Reading mutations in a minibinder against TD and POZ domain-containing protein 3

Target, from Caerostris darwini: MKDKLNKCLEVCDVDTDTLERMIKYMYCDVVEDIGWKDACLLYVAAHTYAIYSLKQKCSMILRESCCLSNVCEIIKHAYNYEDEYLKTFTKQYITGHYREIKEANEWKLLVAAKEKLVLDIVVPLLNTHI

Starting binder, 79 residues: GIKAKKIILKFIIPPSEVPEHNKPYMINFLETVLKQFPDTEENKYFREALKLRIEALKTNDIELYKKALEAAAKAEAQQ

Modelled complex:
């Protein structure tokens, strides 16, 4: 029972658009073109209901959409939902763009929250003297 | 809630039209939903539709699918 929205009373704990996309995938093997934010929602739903092939499709959409403005959110999903390939991808992206990302408010919030992902990125950077 | 019920009932299709590799996913999803709707008069036909749909998927039985559609129609009439 991992509801939240309306105080644990919501049946599937997913918004209606995401629910429809998930059910359509199971009937049609198709995920329509969606933005990265909707892909995040579908990714979480796919993980929750153990639809691993859908989770993989959403992971690919997130990798393809990755940019400076969204990578901090995407890496959080990778860590929260134990997606090793997405973790590796986003860590490499952040490492390659660290000069810009270290100044971003989203990154500073991750540092302040003491997220494990921050250490996974910063410790190797310190060891390479970049 | 009510919107989730409507979406779930909207997607009752013949079991032969569900890809085989997705049938376990669909069955697991429907079983999870069934656990979230208590066995009350309000949920009677919705739960019946889900149970019949699960069995239709497990057995590839078109007659159980047709019964699931009938139960879904009764569930919608209650709303």

The target site is mostly helical, with nonpolar V11, L19, M22, I23 and M26, tyrosines Y27 and Y49, and acidic E10, E20 and D29. The binder meets it mainly through helices 1 and 2 and the loop between them. All structures and outcomes here are model predictions, and experiments might show something different.

Each variant is compared with the parent, the best design so far, which is initially the starting binder. Residues belong to the binder unless marked as the target's.

Problem: I7, in helix 1, rests against target T16, L19 and E20. What does I7F do?

Solution: Predicted affinity falls sharply. F7 keeps those neighbors and reaches target L9, but K3 leaves target T16, K10 loses its salt bridge to target E20, and Q36 loses its hydrogen bond to the target C12 backbone. The ring probably crowds helix 1 out of position.

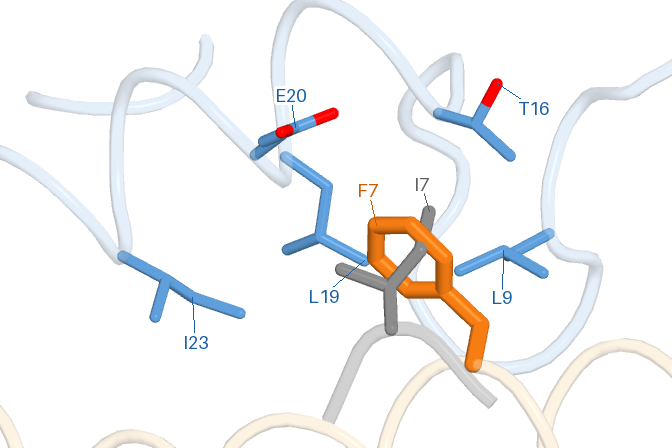
I7F near target T16, L19 and E20, with the old side chain gray, the new one orange and target residues blue. Each close-up shows one of several predicted models, with close polar atoms joined by dashes; only those that persist from model to model count as bonds in the text.

Problem: A4, in helix 1, only grazes target L19. How does A4F fare?

Solution: It is predicted to be harmless, but no help. F4 lies against target V11 and L19, while Q36 loses its bond to the target C12 backbone. There seems to be room for a ring here, and the parent stays.

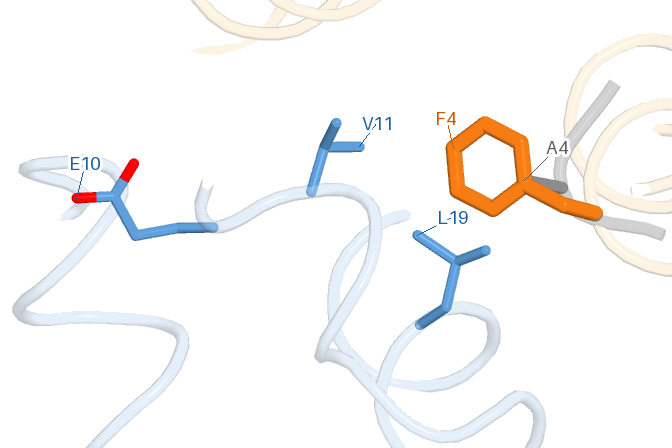
A4F with target E10, V11 and L19.

Problem: I13, in the loop, touches target Y27, and M26, in helix 2, meets target M26 and Y27. What follows from I13G with M26L?

Solution: Predicted affinity is about unchanged, so neither mutation is kept. G13 nearly loses target Y27, while L26 retains both partners. The two could each be neutral, or their effects could cancel.

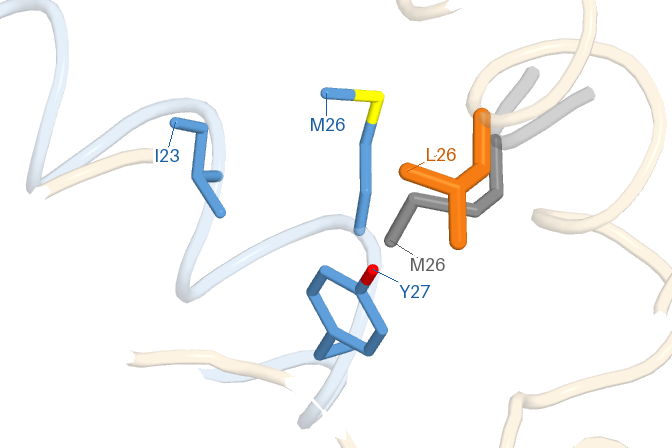
M26L with target I23, M26 and Y27.

Problem: M26 sits against target M26 and Y27. What happens with M26W?

Solution: It is predicted to destabilize the complex greatly. W26 adds contact with target I23 and a hydrogen bond to the target M26 backbone, but F11 and V18 both lose target Y27. The bulky indole likely displaces the loop from that tyrosine.

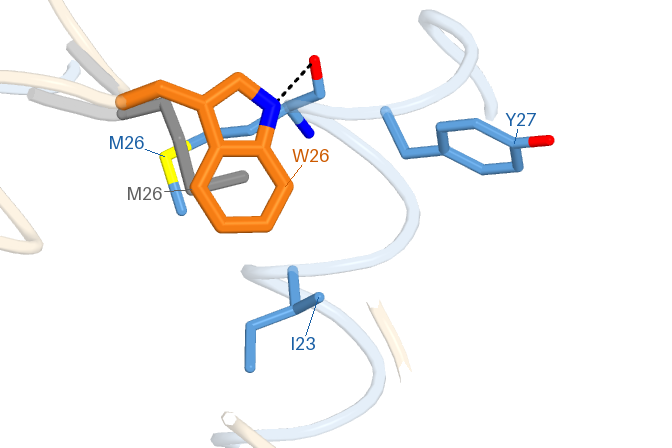
M26W beside target I23, M26 and Y27.

Problem: I13 leans on target Y27 from the loop. Does I13V change anything?

Solution: Predicted binding hardly moves, and the parent stays. V13 still reaches target Y27, although V18 and M26 lose it and the F11 backbone no longer bonds to it. These contacts do not explain the unchanged outcome.

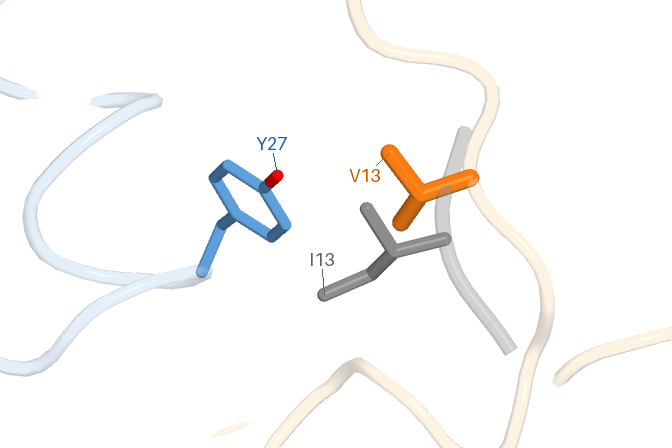
I13V next to target Y27.

Problem: I7 contacts target T16, L19 and E20. N22, in helix 2, touches target M26 and hydrogen bonds to target D29 and the backbone of target Y25 and M26. What do I7L and N22Q do together?

Solution: The pair is expected to hurt. L7 and K3 lose target T16, the K10 salt bridge breaks, and Q22 misses the target M26 backbone, though Q36 gains a bond to target Y49. Either leucine's different branching or glutamine's extra length could be responsible.

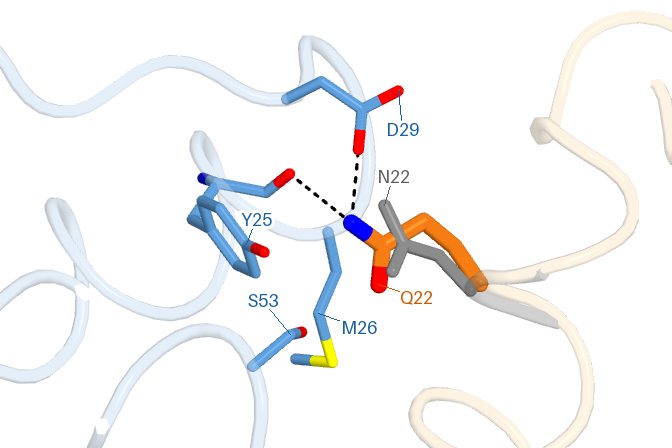
N22Q with target Y25, M26 and D29.

Problem: I8, in helix 1, lightly brushes target L19 and I23. What is the effect of I8T?

Solution: It is predicted to impair binding severely. T8 makes no lasting contact with the target. So small a contact loss hardly explains the result, but isoleucine may support the binder's fold or cover a nonpolar patch where a hydroxyl is unwelcome.

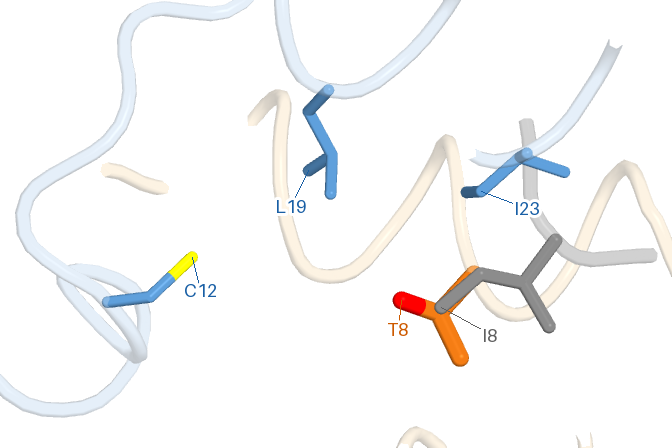
I8T with target C12, L19 and I23.

Problem: The backbone of N-terminal G1 hydrogen bonds to target E10. Q36, in helix 2, touches target V11 and bonds to the target C12 backbone. How does G1K with Q36L fare?

Solution: Predicted affinity falls. K1 finds no stable partner, even with acidic target E10 in the area. L36 keeps target V11 but has no amide for hydrogen bonding. Either change may account for the drop.

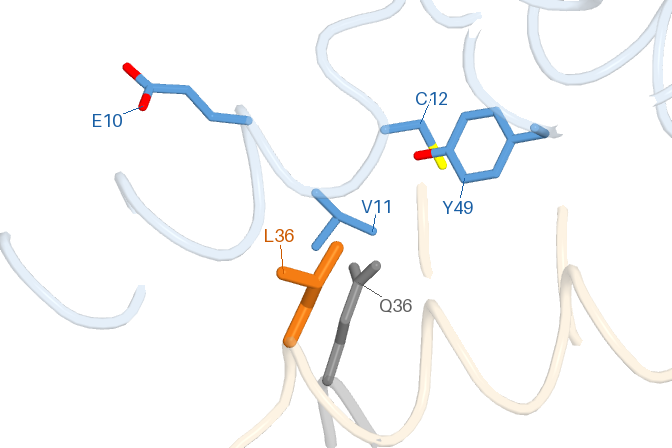
Q36L with target E10, V11, C12 and Y49.

Problem: T32, in helix 2, lies against target Y49. What does T32S do?

Solution: It is expected neither to help nor to hurt, and is not kept. S32 still meets target Y49, suggesting that threonine's methyl group is dispensable. Farther off, V18 and M26 lose target Y27, as does the F11 backbone bond, at no evident cost.

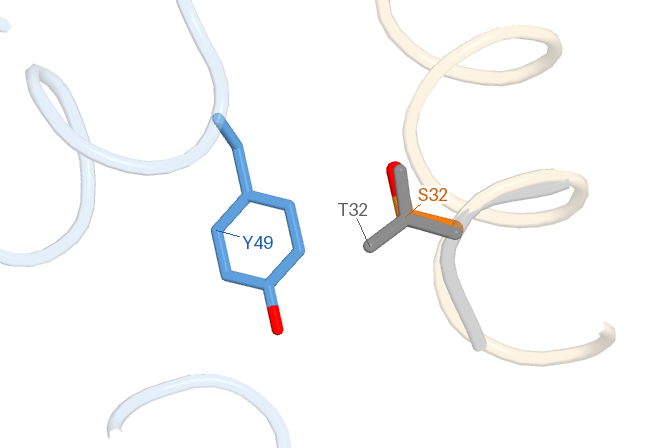
T32S beside target Y49.

Problem: V33, in helix 2, makes only glancing contact with target V11. What about V33P?

Solution: This mutation is predicted to be harmful. P33 and T32 both settle against target V11, but Q36 loses its bond to the target C12 backbone. Proline lacks the backbone NH that a helix uses, so distortion probably outweighs the added contact.

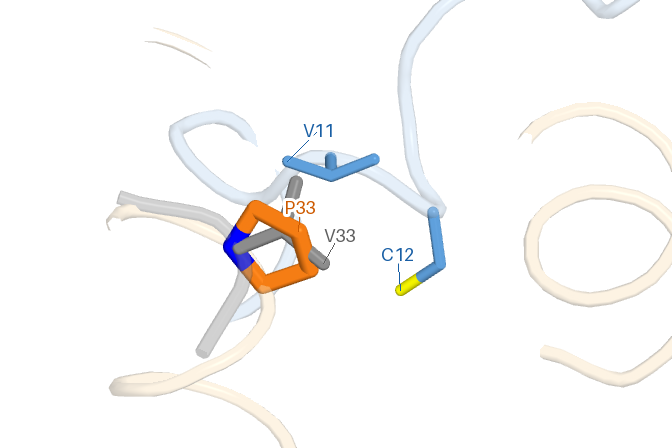
V33P with target V11 and C12.

Problem: N22 bonds to target D29 and the backbone of target Y25 and M26, while Q36 meets target V11 and C12. What results from N22Y with Q36M?

Solution: Predicted affinity drops steeply. The binder can no longer be placed reliably on the target, so no new contacts can be read. Replacing amides at both ends of helix 2 plausibly removes anchoring bonds, but the blame cannot be divided.

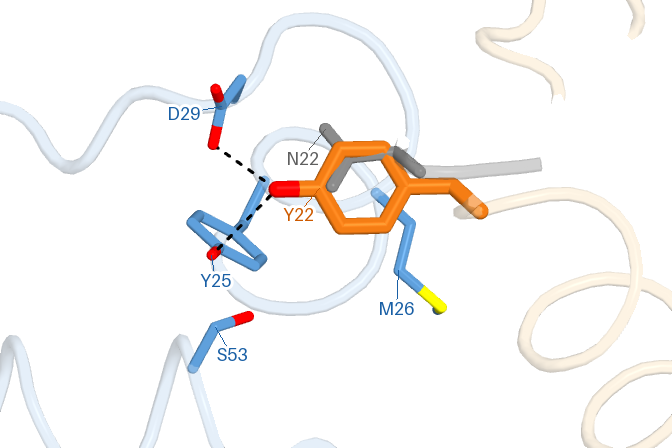
N22Y with target Y25, M26 and D29.

Problem: Q36 touches target V11 and bonds to the target C12 backbone. How does Q36W fare alone?

Solution: It is predicted to destabilize the complex. W36 keeps target V11 but not the bond. Other variants have lost that bond at no cost, as A4F did, so the broader inference is that this edge suits a flexible polar side chain better than a nonpolar one.

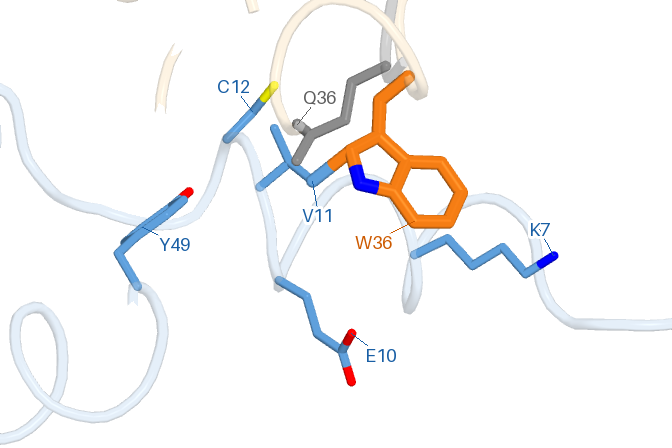
Q36W with target E10, V11, C12 and Y49.

Problem: V18, in the loop, contacts target Y27, and N28, in helix 2, bonds to the target Y49 backbone. What do V18Y and N28L do together?

Solution: Predicted affinity stays about level, and neither is kept. Y18 holds target Y27, while L28 only skims target Y49 and A50. A4 gains target C12, P19 gains target D29, and Q36 bonds to target Y49. Meanwhile K10 and F11 lose target E20, and I13 loses target Y27. Gains and losses may balance.

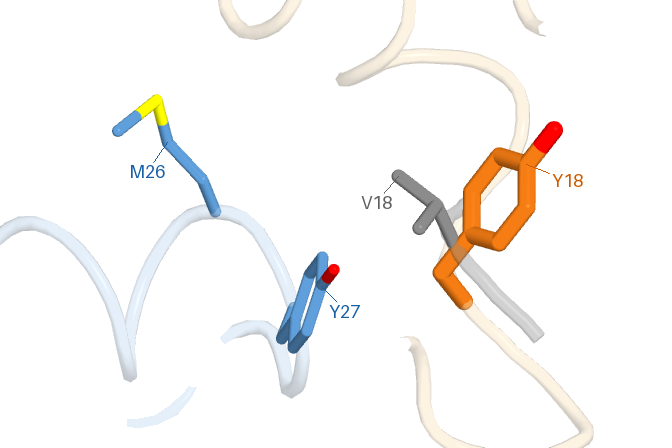
V18Y with target M26 and Y27.

Problem: F11, in the loop, spans target E20, I23, K24 and Y27, and M26 meets target M26 and Y27. What follows from F11L with M26W?

Solution: The combination is expected to hurt badly. L11 retains only target I23, and W26 again adds target I23 and a backbone bond. Y25 gains a bond to target S53, but V18 and R53 lose target Y27 and the K10 salt bridge breaks. Shrinking F11 does not rescue M26W, and its own cost remains unknown.

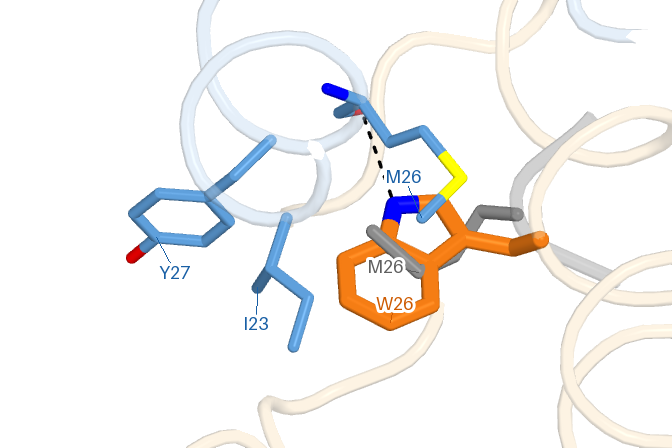
M26W, in the variant with F11L, beside target I23, M26 and Y27.

Problem: F29, in helix 2, sits among target L19, M22, I23, M26 and Y49. What does F29V do?

Solution: A large fall in affinity is predicted. V29 cannot reach target L19 or I23, which probably leaves a cavity in the nonpolar center of the interface.

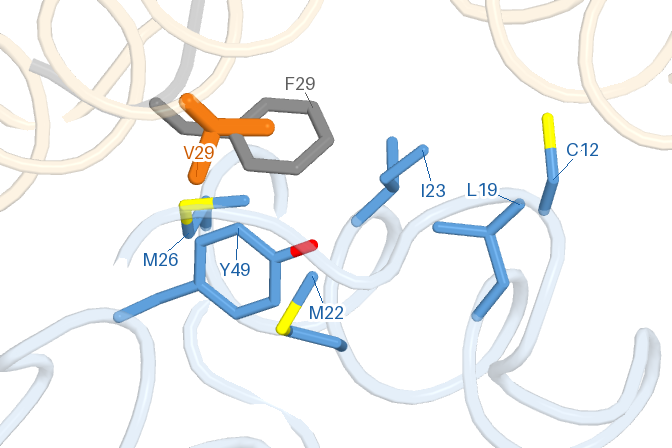
F29V among target L19, M22, I23, M26 and Y49.

Problem: K10, in helix 1, forms a salt bridge with target E20. How does K10M fare?

Solution: It is predicted to impair binding. M10 has no persistent target contact. Methionine is long like lysine but uncharged, so the lost attraction to the glutamate is the likely cause.

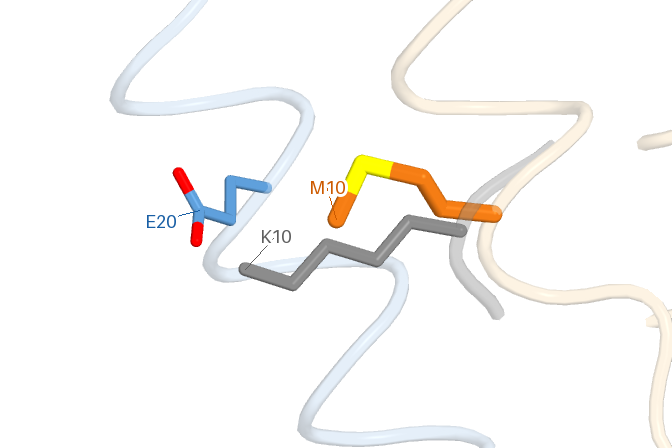
K10M with target E20.

Problem: The G1 backbone bonds to target E10, while L30, in helix 2, has no regular target partner. What do G1S and L30Y do together?

Solution: Predicted affinity rises, and this variant becomes the parent. S1 trades target E10 for contact with target C12, and Y30 hydrogen bonds to target Y27. I8 closes onto target I23, K10 lies against target E20, and Q36 bonds to target Y49 instead of C12. The F11 backbone bond to target Y27 disappears. Tyrosine's reach and hydroxyl offer a plausible explanation, but neither mutation is tested alone.

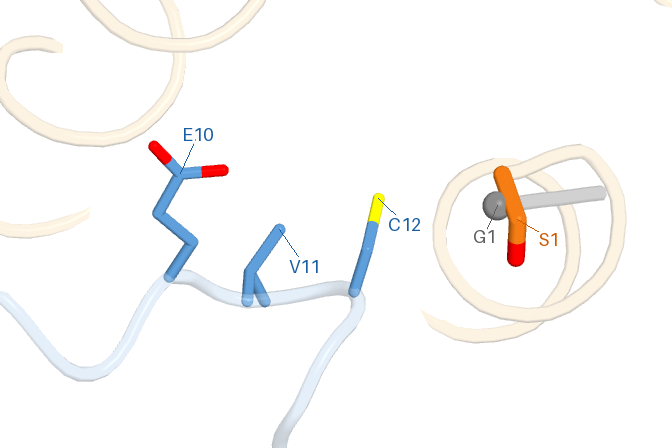
G1S with target E10, V11 and C12.

Problem: In the parent carrying S1 and Y30, M26 still meets target M26 and Y27. What does M26L do here?

Solution: It is predicted to improve binding and is carried forward. L26 has the same partners, so the contacts alone do not explain the gain. Leucine, less flexible than methionine and smaller than tryptophan, may fit at lower cost. Earlier, I13G may have masked a benefit, or the benefit may depend on the new parent.

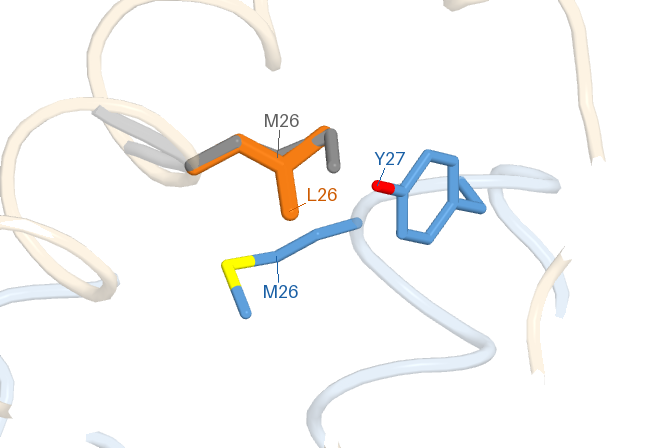
M26L with target M26 and Y27.

Problem: In the parent with S1, L26 and Y30, I7 contacts target T16, L19 and E20. What is the effect of I7Y?

Solution: It is expected to hurt, and the parent stays. Y7 loses target L19, A4 loses target C12, and I8 loses target V11 and I23. As with I7F, a ring seems to unseat helix 1.

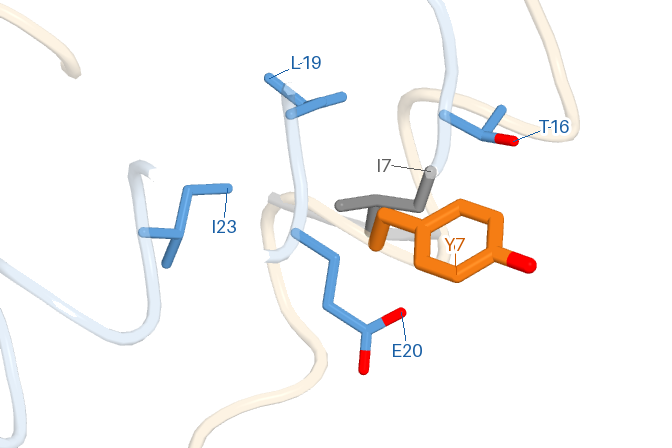
I7Y with target T16, L19, E20 and I23.

The best design combines G1S, M26L and L30Y. It is predicted to bind far better than the starting binder, with a confidently modelled interface.

Final binder: SIKAKKIILKFIIPPSEVPEHNKPYLINFYETVLKQFPDTEENKYFREALKLRIEALKTNDIELYKKALEAAAKAEAQQ

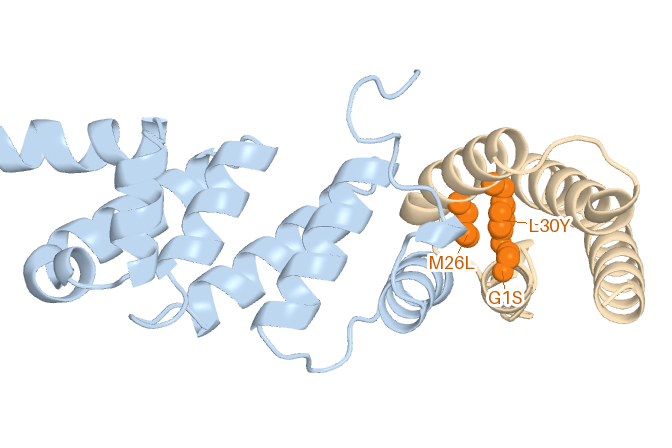
The whole final complex, with the target pale blue, the binder pale orange and side chains that differ from the start as orange spheres.

For this target, the predictions favor a closely fitted nonpolar center. Position 29 wants a large side chain such as phenylalanine to span target L19, M22, I23 and M26. Isoleucine does best among the residues tried at 7 and 8, and leucine at 26. F11 covers target I23 and Y27, though its contribution is never isolated.

Around that center, the predictions favor polar partners: lysine at 10 for target E20, glutamine at 36 near target V11 and Y49, and, with less certainty, asparagine at 22 for target D29 and the nearby backbone. Tyrosine at 30, bonding to target Y27, is favored together with serine at 1. Positions 4, 13 and 32 tolerate the changes tried, as do 18 and 28 as a pair.

The modelled results argue against rings at 7, tryptophan at 26 or 36, threonine at 8, a small residue at 29, loss of charge at 10 and proline within helix 2. Extra contacts at a mutated position are a poor guide when they come at the expense of its neighbors.